# A helical minibinder against Polyangium chorismate mutase

The target is a chorismate mutase from Polyangium, possibly a single domain of the full protein. Enzymes of this family convert chorismate to prephenate on the way to phenylalanine and tyrosine.

Target sequence: MSAEVNETRTALDELDHELLDLVARRRALVSALFVKKRALGLPLVDPVREAELLAERRAYAERLGVPAELAGAIFRAILEDSHTRA

Starting binder, 93 residues: GEEEEEEEEQEEKLMLIDEIIEVILEIMELIAEMRRKRRRGERPSEEQKEELMELKEKLIELMALLQEKFGFPEEFEEIVEVLIDEVDQVLNN

The predicted pose of the binder on its target:
């Protein structure tokens, strides 16, 4: 097994852990948002806002050189998770 | 009047929720840092362990206050339980 292939796999493992750490932090913020929305009597899901979010994240991804379709898939999955928690 | 009291109580609840989420996010970031060290074969510092314990105690105190004044919100229940388990796991390893 090449040492350099193993080093790259380790770096990918680290990045994947960082990605999941960020997802966990985002989920905590969504929980806080839901608590606030319930306190204010607001709907937990806002489809107009979600459409704006998806468009903005796709545009941001393009500026990074990341395919917009990849960003769309990621944030659609993230928003779907939020809906199951609403 | 009655409307003014409801607004003040609601603002107090929202401020407490903000304080709680700030502590949750600090705990999550510190755990991530300590886990990165361990994946590199290093041990977390004693200062990091002390900070994590202090944040855990603060979270527990704030959640108790929220429960006493406003009731325990379901949205926080699962996250806090999981997070406290994660803190204990990190401190014991």
């Amino acid at each position: 097994m090449s040492a350099e292939v193993n080093e790259t796999r380790t770096a990918l493992d680290e990045l994947d852990h960082e990605l999941l750490d960020l997802v966990a932090r985002r989920r905590a913020l969504v929980s806080a948002l839901f608590v606030k929305k319930r306190a204010l009597g607001l709907p937990l899901v806002d489809p107009v806002r979600e459409a704006e979010l998806l468009a903005e994240r796709r545009a941001y991804a393009e500026r990074l050189g990341v395919p917009a379709e990849l960003a769309g898939a990621i944030f659609r999955a993230i928003l779907e998770d939020s809906h199951t928690r609403a | 009047g009655e409307e003014e009291e409801e607004e003040e109580e609601q603002e107090e609840k929202l401020m407490l929720i903000d304080e709680i989420i700030e502590v949750i996010l600090e705990i999550m970031e510190l755990i991530a840092e300590m886990r990165r060290k361990r994946r590199r074969g290093e041990r977390p510092s004693e200062e990091q362990k002390e900070e994590l314990m202090e944040l855990k105690e603060k979270l527990i105190e704030l959640m108790a206050l929220l429960q006493e004044k406003f009731g325990f919100p379901e949205e926080f229940e699962e996250i806090v339980e999981v997070l406290i388990d994660e803190v204990d796991q990190v401190l014991n390893n």

The site lies mainly along the target's helical stretch from Glu14 to Leu40. One end is largely acidic (Glu14, Glu18, Asp21), the middle offers Ala28, Leu29, Ala32 and Val35, and Arg25, Lys36 and Arg38 add positive charge. The binder meets this surface with its helices 1 and 3.

All structures and binding outcomes here are computed, and none is measured in an experiment. Each design is built on the best one so far, called the reference, and is compared with it.

## Helices 1 and 3 around target Ala32 and Val35

F76L versus the reference: predicted binding is worse. In binder helix 3, Phe76 rests against target Ser31, Ala32 and Val35, whereas leucine only grazes Ser31 and Val35. Farther away, binder Arg39 loses its packing and salt bridge with target Glu14. The smaller side chain seems to fill this spot less well in the starting binder, which remains the reference.

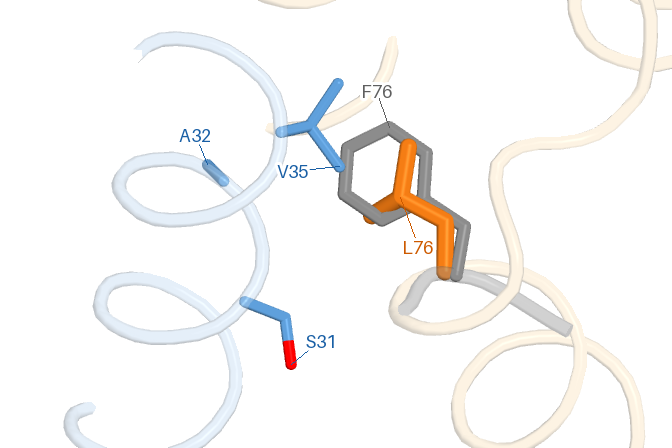
F76L beside target Ser31, Ala32 and Val35, with the old side chain in gray, the new one in orange and target residues in blue. In every panel, a dashed line is a polar contact in that particular model; the text counts only contacts that most of the models share.

After I21A, the binder is predicted to bind more tightly. Ile21, in binder helix 1, lies against target Ala28, Leu29 and Ala32, while alanine just brushes Ala32. Binder Lys13 also gains contact with target Ala39. Lost contact cannot itself explain a gain, but the branched isoleucine may have kept the helices from settling together. I21A is carried forward.

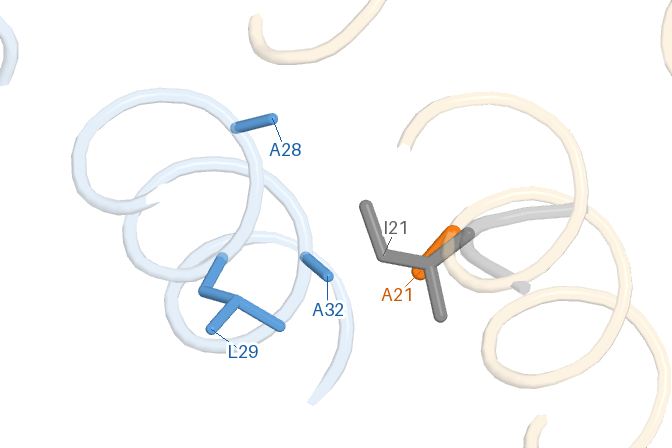
I21A with target Ala28, Leu29 and Ala32.

Following I17V + F76M, the modelled binding is much weaker. In binder helix 1, Val17 keeps the isoleucine's contacts with target Val35 and Lys36 but no longer reaches Ala32. Binder Met76 keeps target Ala32 and Val35 but lets go of Ser31, and Pro73, in a binder loop, leaves target Val35. Packing thins across this patch, though the cost cannot be assigned to either replacement. Neither is kept.

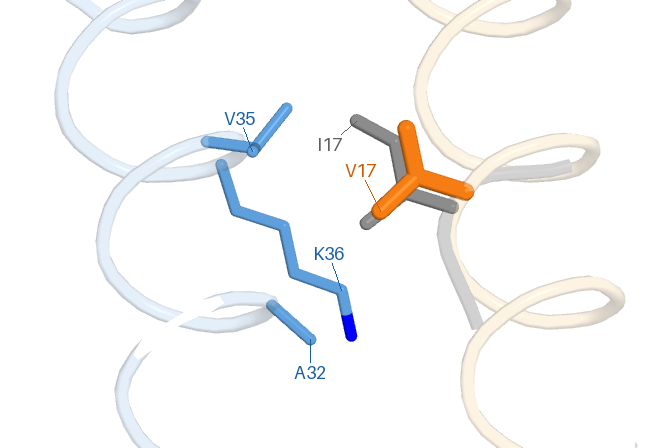
I17V with target Ala32, Val35 and Lys36.

I17L + E75V strongly disfavors binding in the prediction. Binder Leu17 retains only target Val35. In binder helix 3, Glu75 had a salt bridge to target Arg38, a backbone hydrogen bond to Ser31, and packing against Ser31, Phe34, Val35 and Arg38. Valine, short and uncharged, keeps only Val35. Binder Lys13 and Phe76 also lose contacts, while binder Arg39 gains a salt bridge to target Glu18. Either replacement could be responsible, and both are dropped.

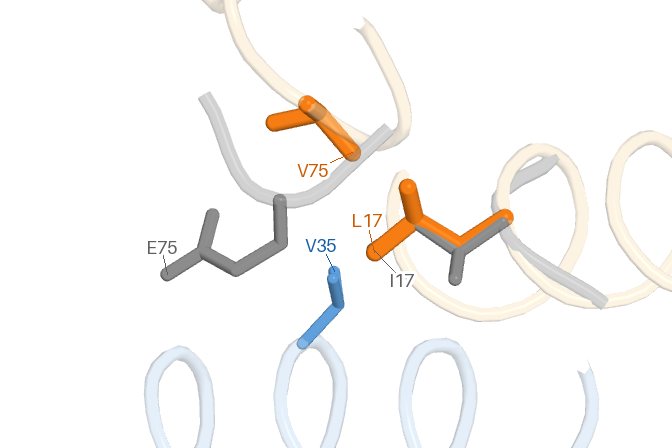
I17L + E75V near target Val35, with the old binder laid onto the new pose.

## The ends of helix 1 and the face of helix 3

With A32N in place, the target is expected to be engaged less well than by the reference. Binder position 32, in helix 1, touches target Asp21 as either alanine or asparagine. However, binder Glu29 loses contact with target Arg25, and the salt bridge from binder Arg39 to target Glu14 disappears. The larger side chain may nudge this part of the helix away. Alanine stays.

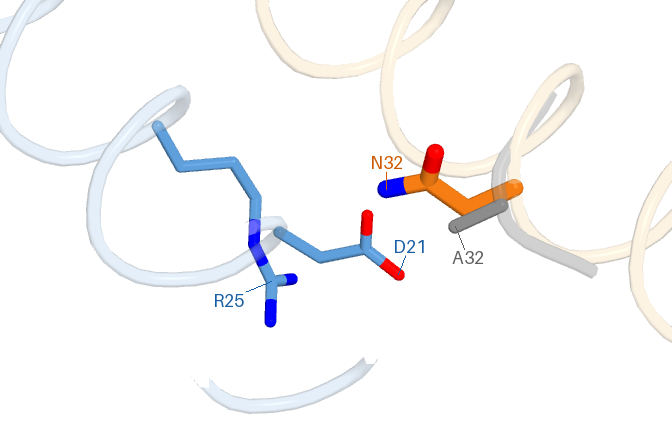
A32N with target Asp21 and Arg25.

Q10I + F76L versus the reference: predicted binding is better. Gln10, early in binder helix 1, packs against target Ala39 and hydrogen-bonds to its backbone. Isoleucine cannot make that bond and only skims Ala39 and Leu40. Binder Leu76 now holds target Ser31, Ala32 and Val35, as phenylalanine did, while binder Arg36 loses its salt bridge to target Glu18.

These contacts do not explain the gain. F76L alone fared worse in the starting binder, but I21A is now present too, so Q10I cannot be given sole credit. Both replacements enter the reference.

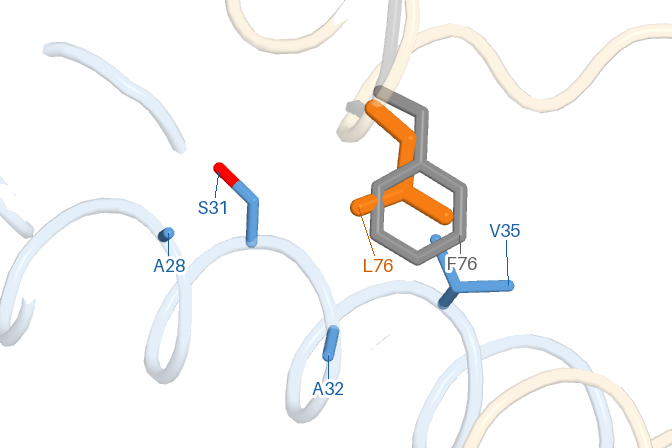
F76L with target Ala28, Ser31, Ala32 and Val35.

After E75D, the binder is predicted to bind about as before. Binder Asp75 preserves the salt bridge to target Arg38, the backbone hydrogen bond to Ser31 and all the packing. A carboxylate appears to serve here even on a shorter side chain. The reference keeps Glu75.

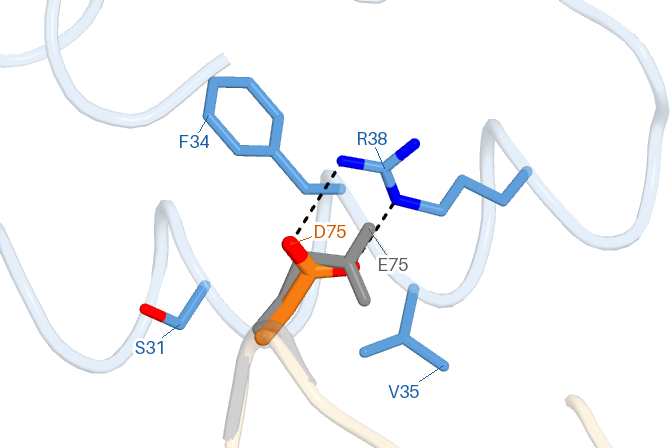
E75D with target Ser31, Phe34, Val35 and Arg38.

Following A32S + R36K, the computed binding is about as strong as before. Binder Ser32 stays against target Asp21 and adds a hydrogen bond to it. One helical turn along, binder Lys36 forms a salt bridge with target Glu18, which Arg36 scarcely reached. The new polar interactions bring no net gain, perhaps because these groups are equally well satisfied by water. The pair is not adopted.

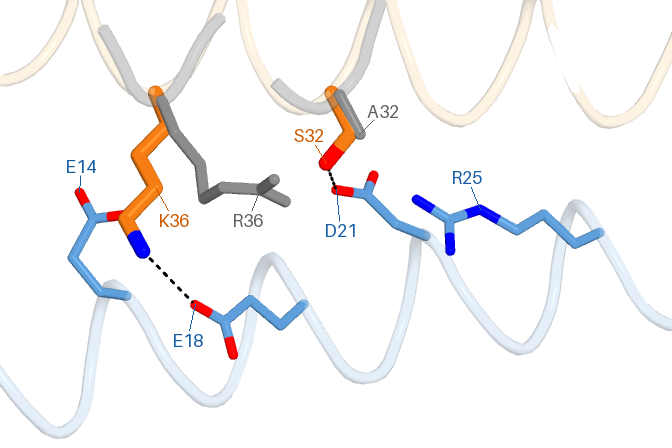
A32S + R36K with target Glu14, Glu18, Asp21 and Arg25.

L76M has a roughly neutral influence on predicted binding. Binder Met76 contacts target Ser31 and Val35 but gives up Ala32, and binder Lys13 slips off target Ala39. A flexible hydrophobic side chain seems acceptable here. That casts suspicion on I17V in the earlier I17V + F76M design, although the reference has changed since then. Leu76 stays.

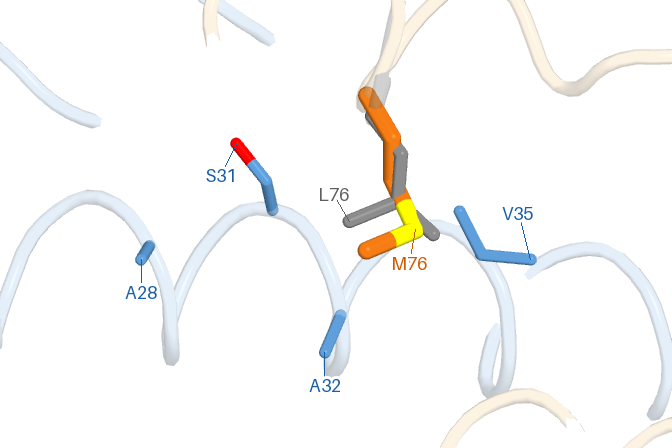
L76M with target Ala28, Ser31, Ala32 and Val35.

With I79M in place, the target is expected to be engaged about as well as by the reference. In binder helix 3, methionine keeps the isoleucine's contact with target Ala28 and extends to Ser31. Meanwhile binder Glu75 loses its backbone hydrogen bond to target Ser31 and its contact with Val35, and binder Leu76 leaves Ser31. The gain and losses may offset each other. Ile79 is retained.

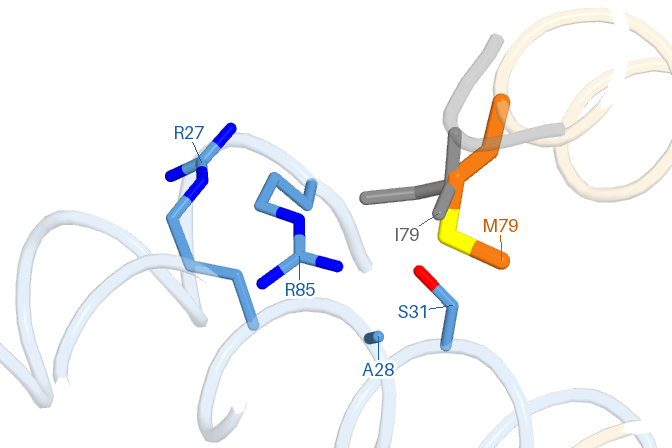
I79M with target Arg27, Ala28, Ser31 and Arg85.

## Helix 1 around target Asp21 and Arg25

L25W + M28D versus the reference: predicted binding is far worse. In the reference's helix 1, Leu25 lies against target Arg25 and Leu29, and Met28 against target Ala24, Arg25 and Ala28. The variant cannot be placed reliably on the target, so its contacts are unknown. A bulky ring and a charge both plausibly disturb this close nonpolar packing, but their effects are not separated. Both are discarded.

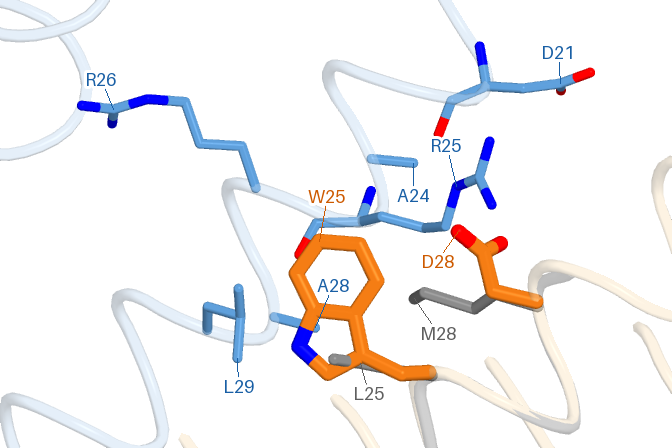
L25W + M28D laid onto the earlier design's pose, with target Asp21, Ala24, Arg25, Arg26, Ala28 and Leu29.

After L25K, the binder is predicted to bind much more loosely. Binder Lys25 makes no lasting contact with the target, and binder Ala32 comes away from target Asp21. Binder Glu29 gains a salt bridge to target Arg25, which does not compensate. Lysine probably suits this spot poorly because it removes leucine's packing and brings a positive charge near the arginine. Leu25 stays.

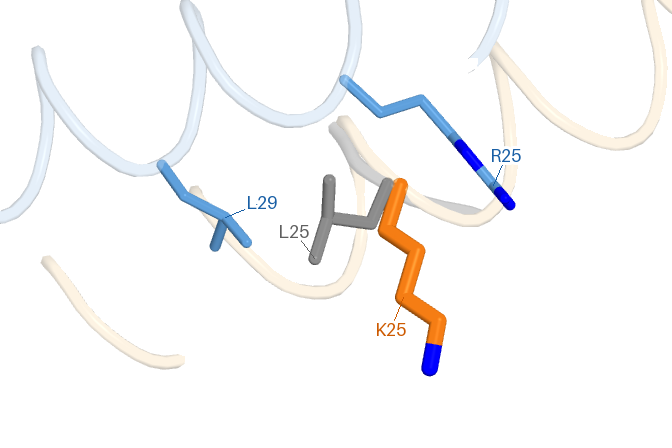
L25K with target Arg25 and Leu29.

Following L25F, the modelled binding is much weaker. Binder Phe25 still touches target Arg25 and Leu29, but along the helix binder Arg39 loses target Glu14, while binder Arg36 gains a salt bridge to target Glu18. The rigid ring may shift how the helix sits. Being hydrophobic is apparently not enough at position 25, and the reference is unchanged.

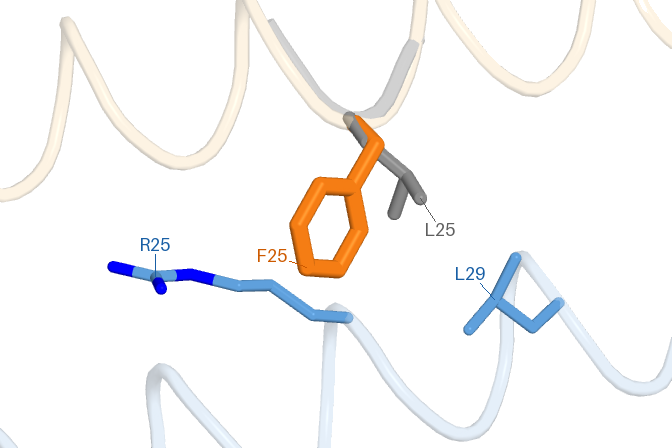
L25F with target Arg25 and Leu29.

A32M strongly disfavors binding in the prediction. Binder Met32 contacts target Asp21 as alanine did, and binder Arg36 bridges to target Glu18. However, binder Arg39 loses packing against target His17, and binder Pro73 leaves target Val35. Together with the asparagine and serine designs, this suggests that position 32 has room only for a small side chain. The replacement is dropped.

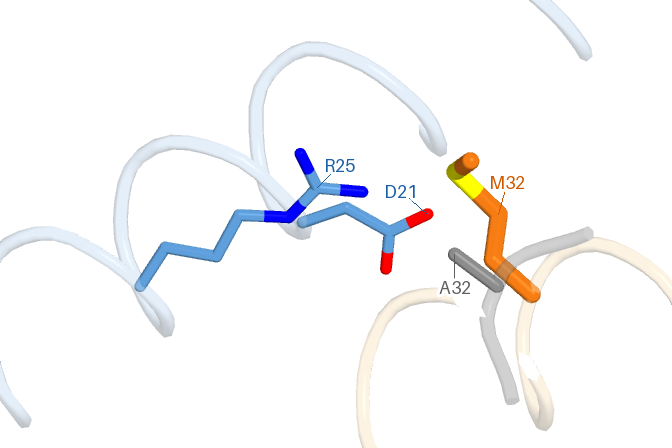
A32M with target Asp21 and Arg25.

With D18Q + A32F in place, the target is expected to be engaged far less well than by the reference. In binder helix 1, Gln18 turns the aspartate's salt bridge with target Lys36 into a hydrogen bond. Binder Phe32 spreads over target Glu18 as well as Asp21, and binder Arg36 again bridges to Glu18. A large ring against acidic residues fits the apparent size limit, but the lost charge pair may also matter. Neither replacement is kept.

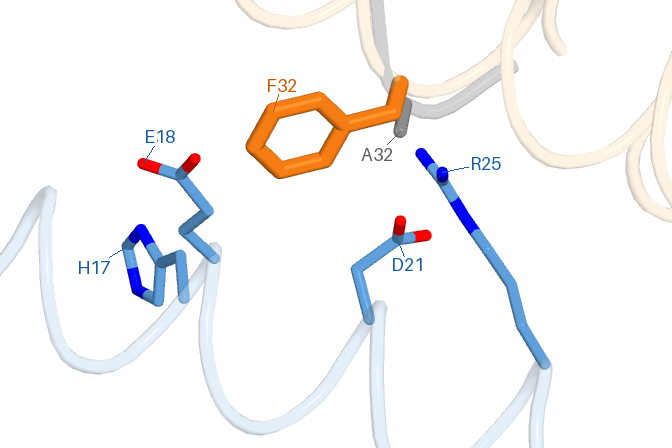
A32F with target His17, Glu18, Asp21 and Arg25.

## Contacts from target Ala24 to Ala39

E75A versus the reference: predicted binding is far worse. Binder Ala75 keeps the backbone hydrogen bond and packing with target Ser31, but loses Phe34, Val35 and Arg38, including the salt bridge. At the far end, binder Ala32 and Arg39 let go of target Asp21 and Glu14. Since aspartate is tolerated, the acidic side chain probably helps to anchor the whole pose. Glu75 stays.

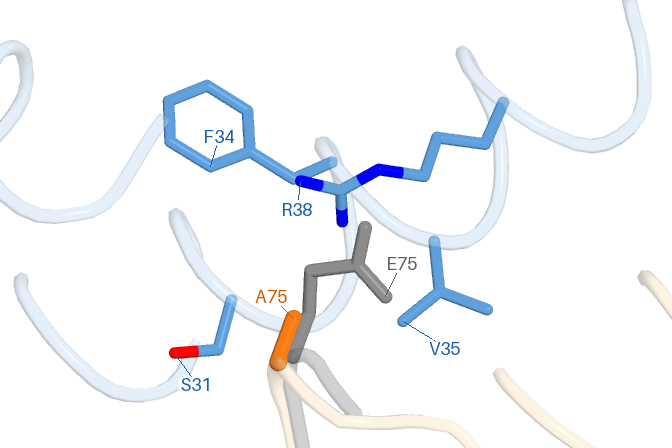
E75A with target Ser31, Phe34, Val35 and Arg38.

After M28W, the binder is predicted to bind much more loosely. Binder Trp28 touches target Ala24 and Arg25 but misses Ala28. Binder Ala32 leaves target Asp21, and binder Arg39 switches from target Glu14 to Glu18, which binder Arg36 also bridges. The broad indole probably cannot lie as closely against the target's alanines as methionine does. Met28 is retained.

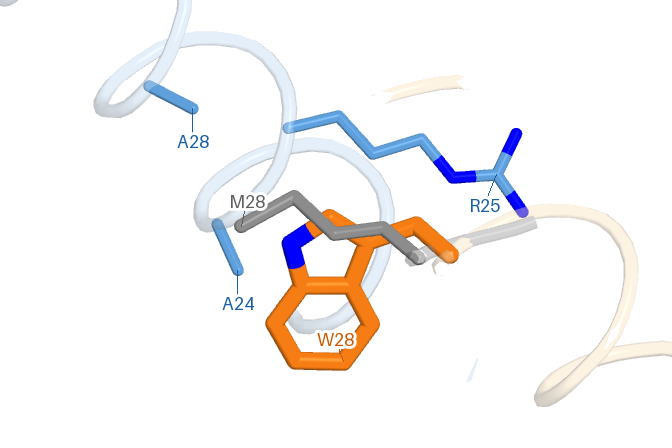
M28W with target Ala24, Arg25 and Ala28.

Following K13Q, the computed binding is stronger. In binder helix 1, Lys13 packs against target Ala39, whereas glutamine makes only glancing contact. The contacts do not account for the improvement. One possibility is that a neutral side chain sits more comfortably near the target's positively charged Lys36 and Arg38. K13Q is carried forward.

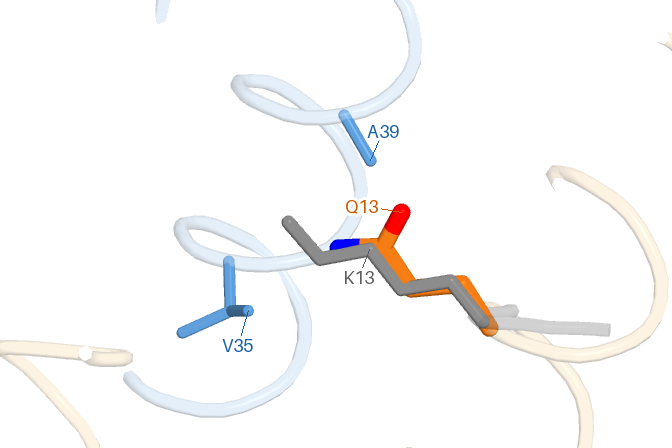
K13Q with target Val35 and Ala39.

## The resulting interface

The best design overall carries Q10I + K13Q + I21A + F76L. It is predicted to bind far better than the starting binder, and its interface is modelled with confidence.

Final sequence: GEEEEEEEEIEEQLMLIDEIAEVILEIMELIAEMRRKRRRGERPSEEQKEELMELKEKLIELMALLQEKFGFPEELEEIVEVLIDEVDQVLNN

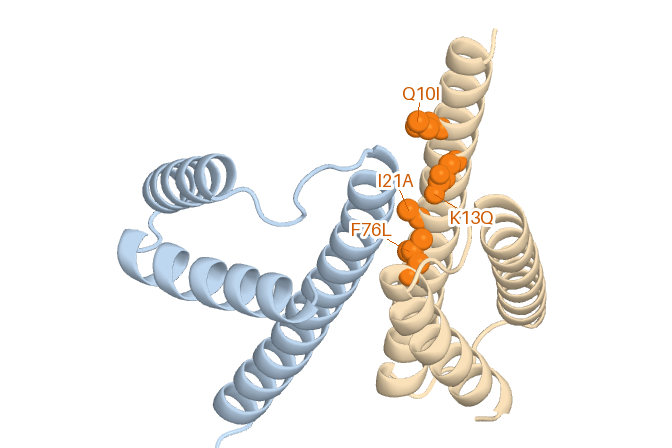
The whole final complex, with the target in pale blue, the binder in pale orange and side chains that differ from the start as orange spheres.

The predictions favor a close-fitting hydrophobic strip on binder helix 1. Leu25 covers target Arg25 and Leu29, and Met28 covers target Ala24, Arg25 and Ala28. Binder Ile17 and Leu14 continue the strip toward target Val35 and Leu40, although neither is tested alone. Small residues are favored at binder positions 21 and 32, and glutamine is preferred to lysine at 13.

On binder helix 3, the predictions favor an acid at position 75, either glutamate or aspartate, facing target Arg38. Leucine or methionine serves at 76, and isoleucine or methionine at 79. The final model also pairs binder Asp18 with target Lys36 and binder Arg39 with target Glu14. The latter bridge is lost in several designs with weaker predicted binding.

The predictions argue against aromatic bulk at binder positions 25 and 28, lysine at 25, anything larger than serine at 32, and removing the acid at 75. Extra salt bridges to target Glu18 do not rescue such designs, so a close fit along the target helix appears to matter more than added contacts.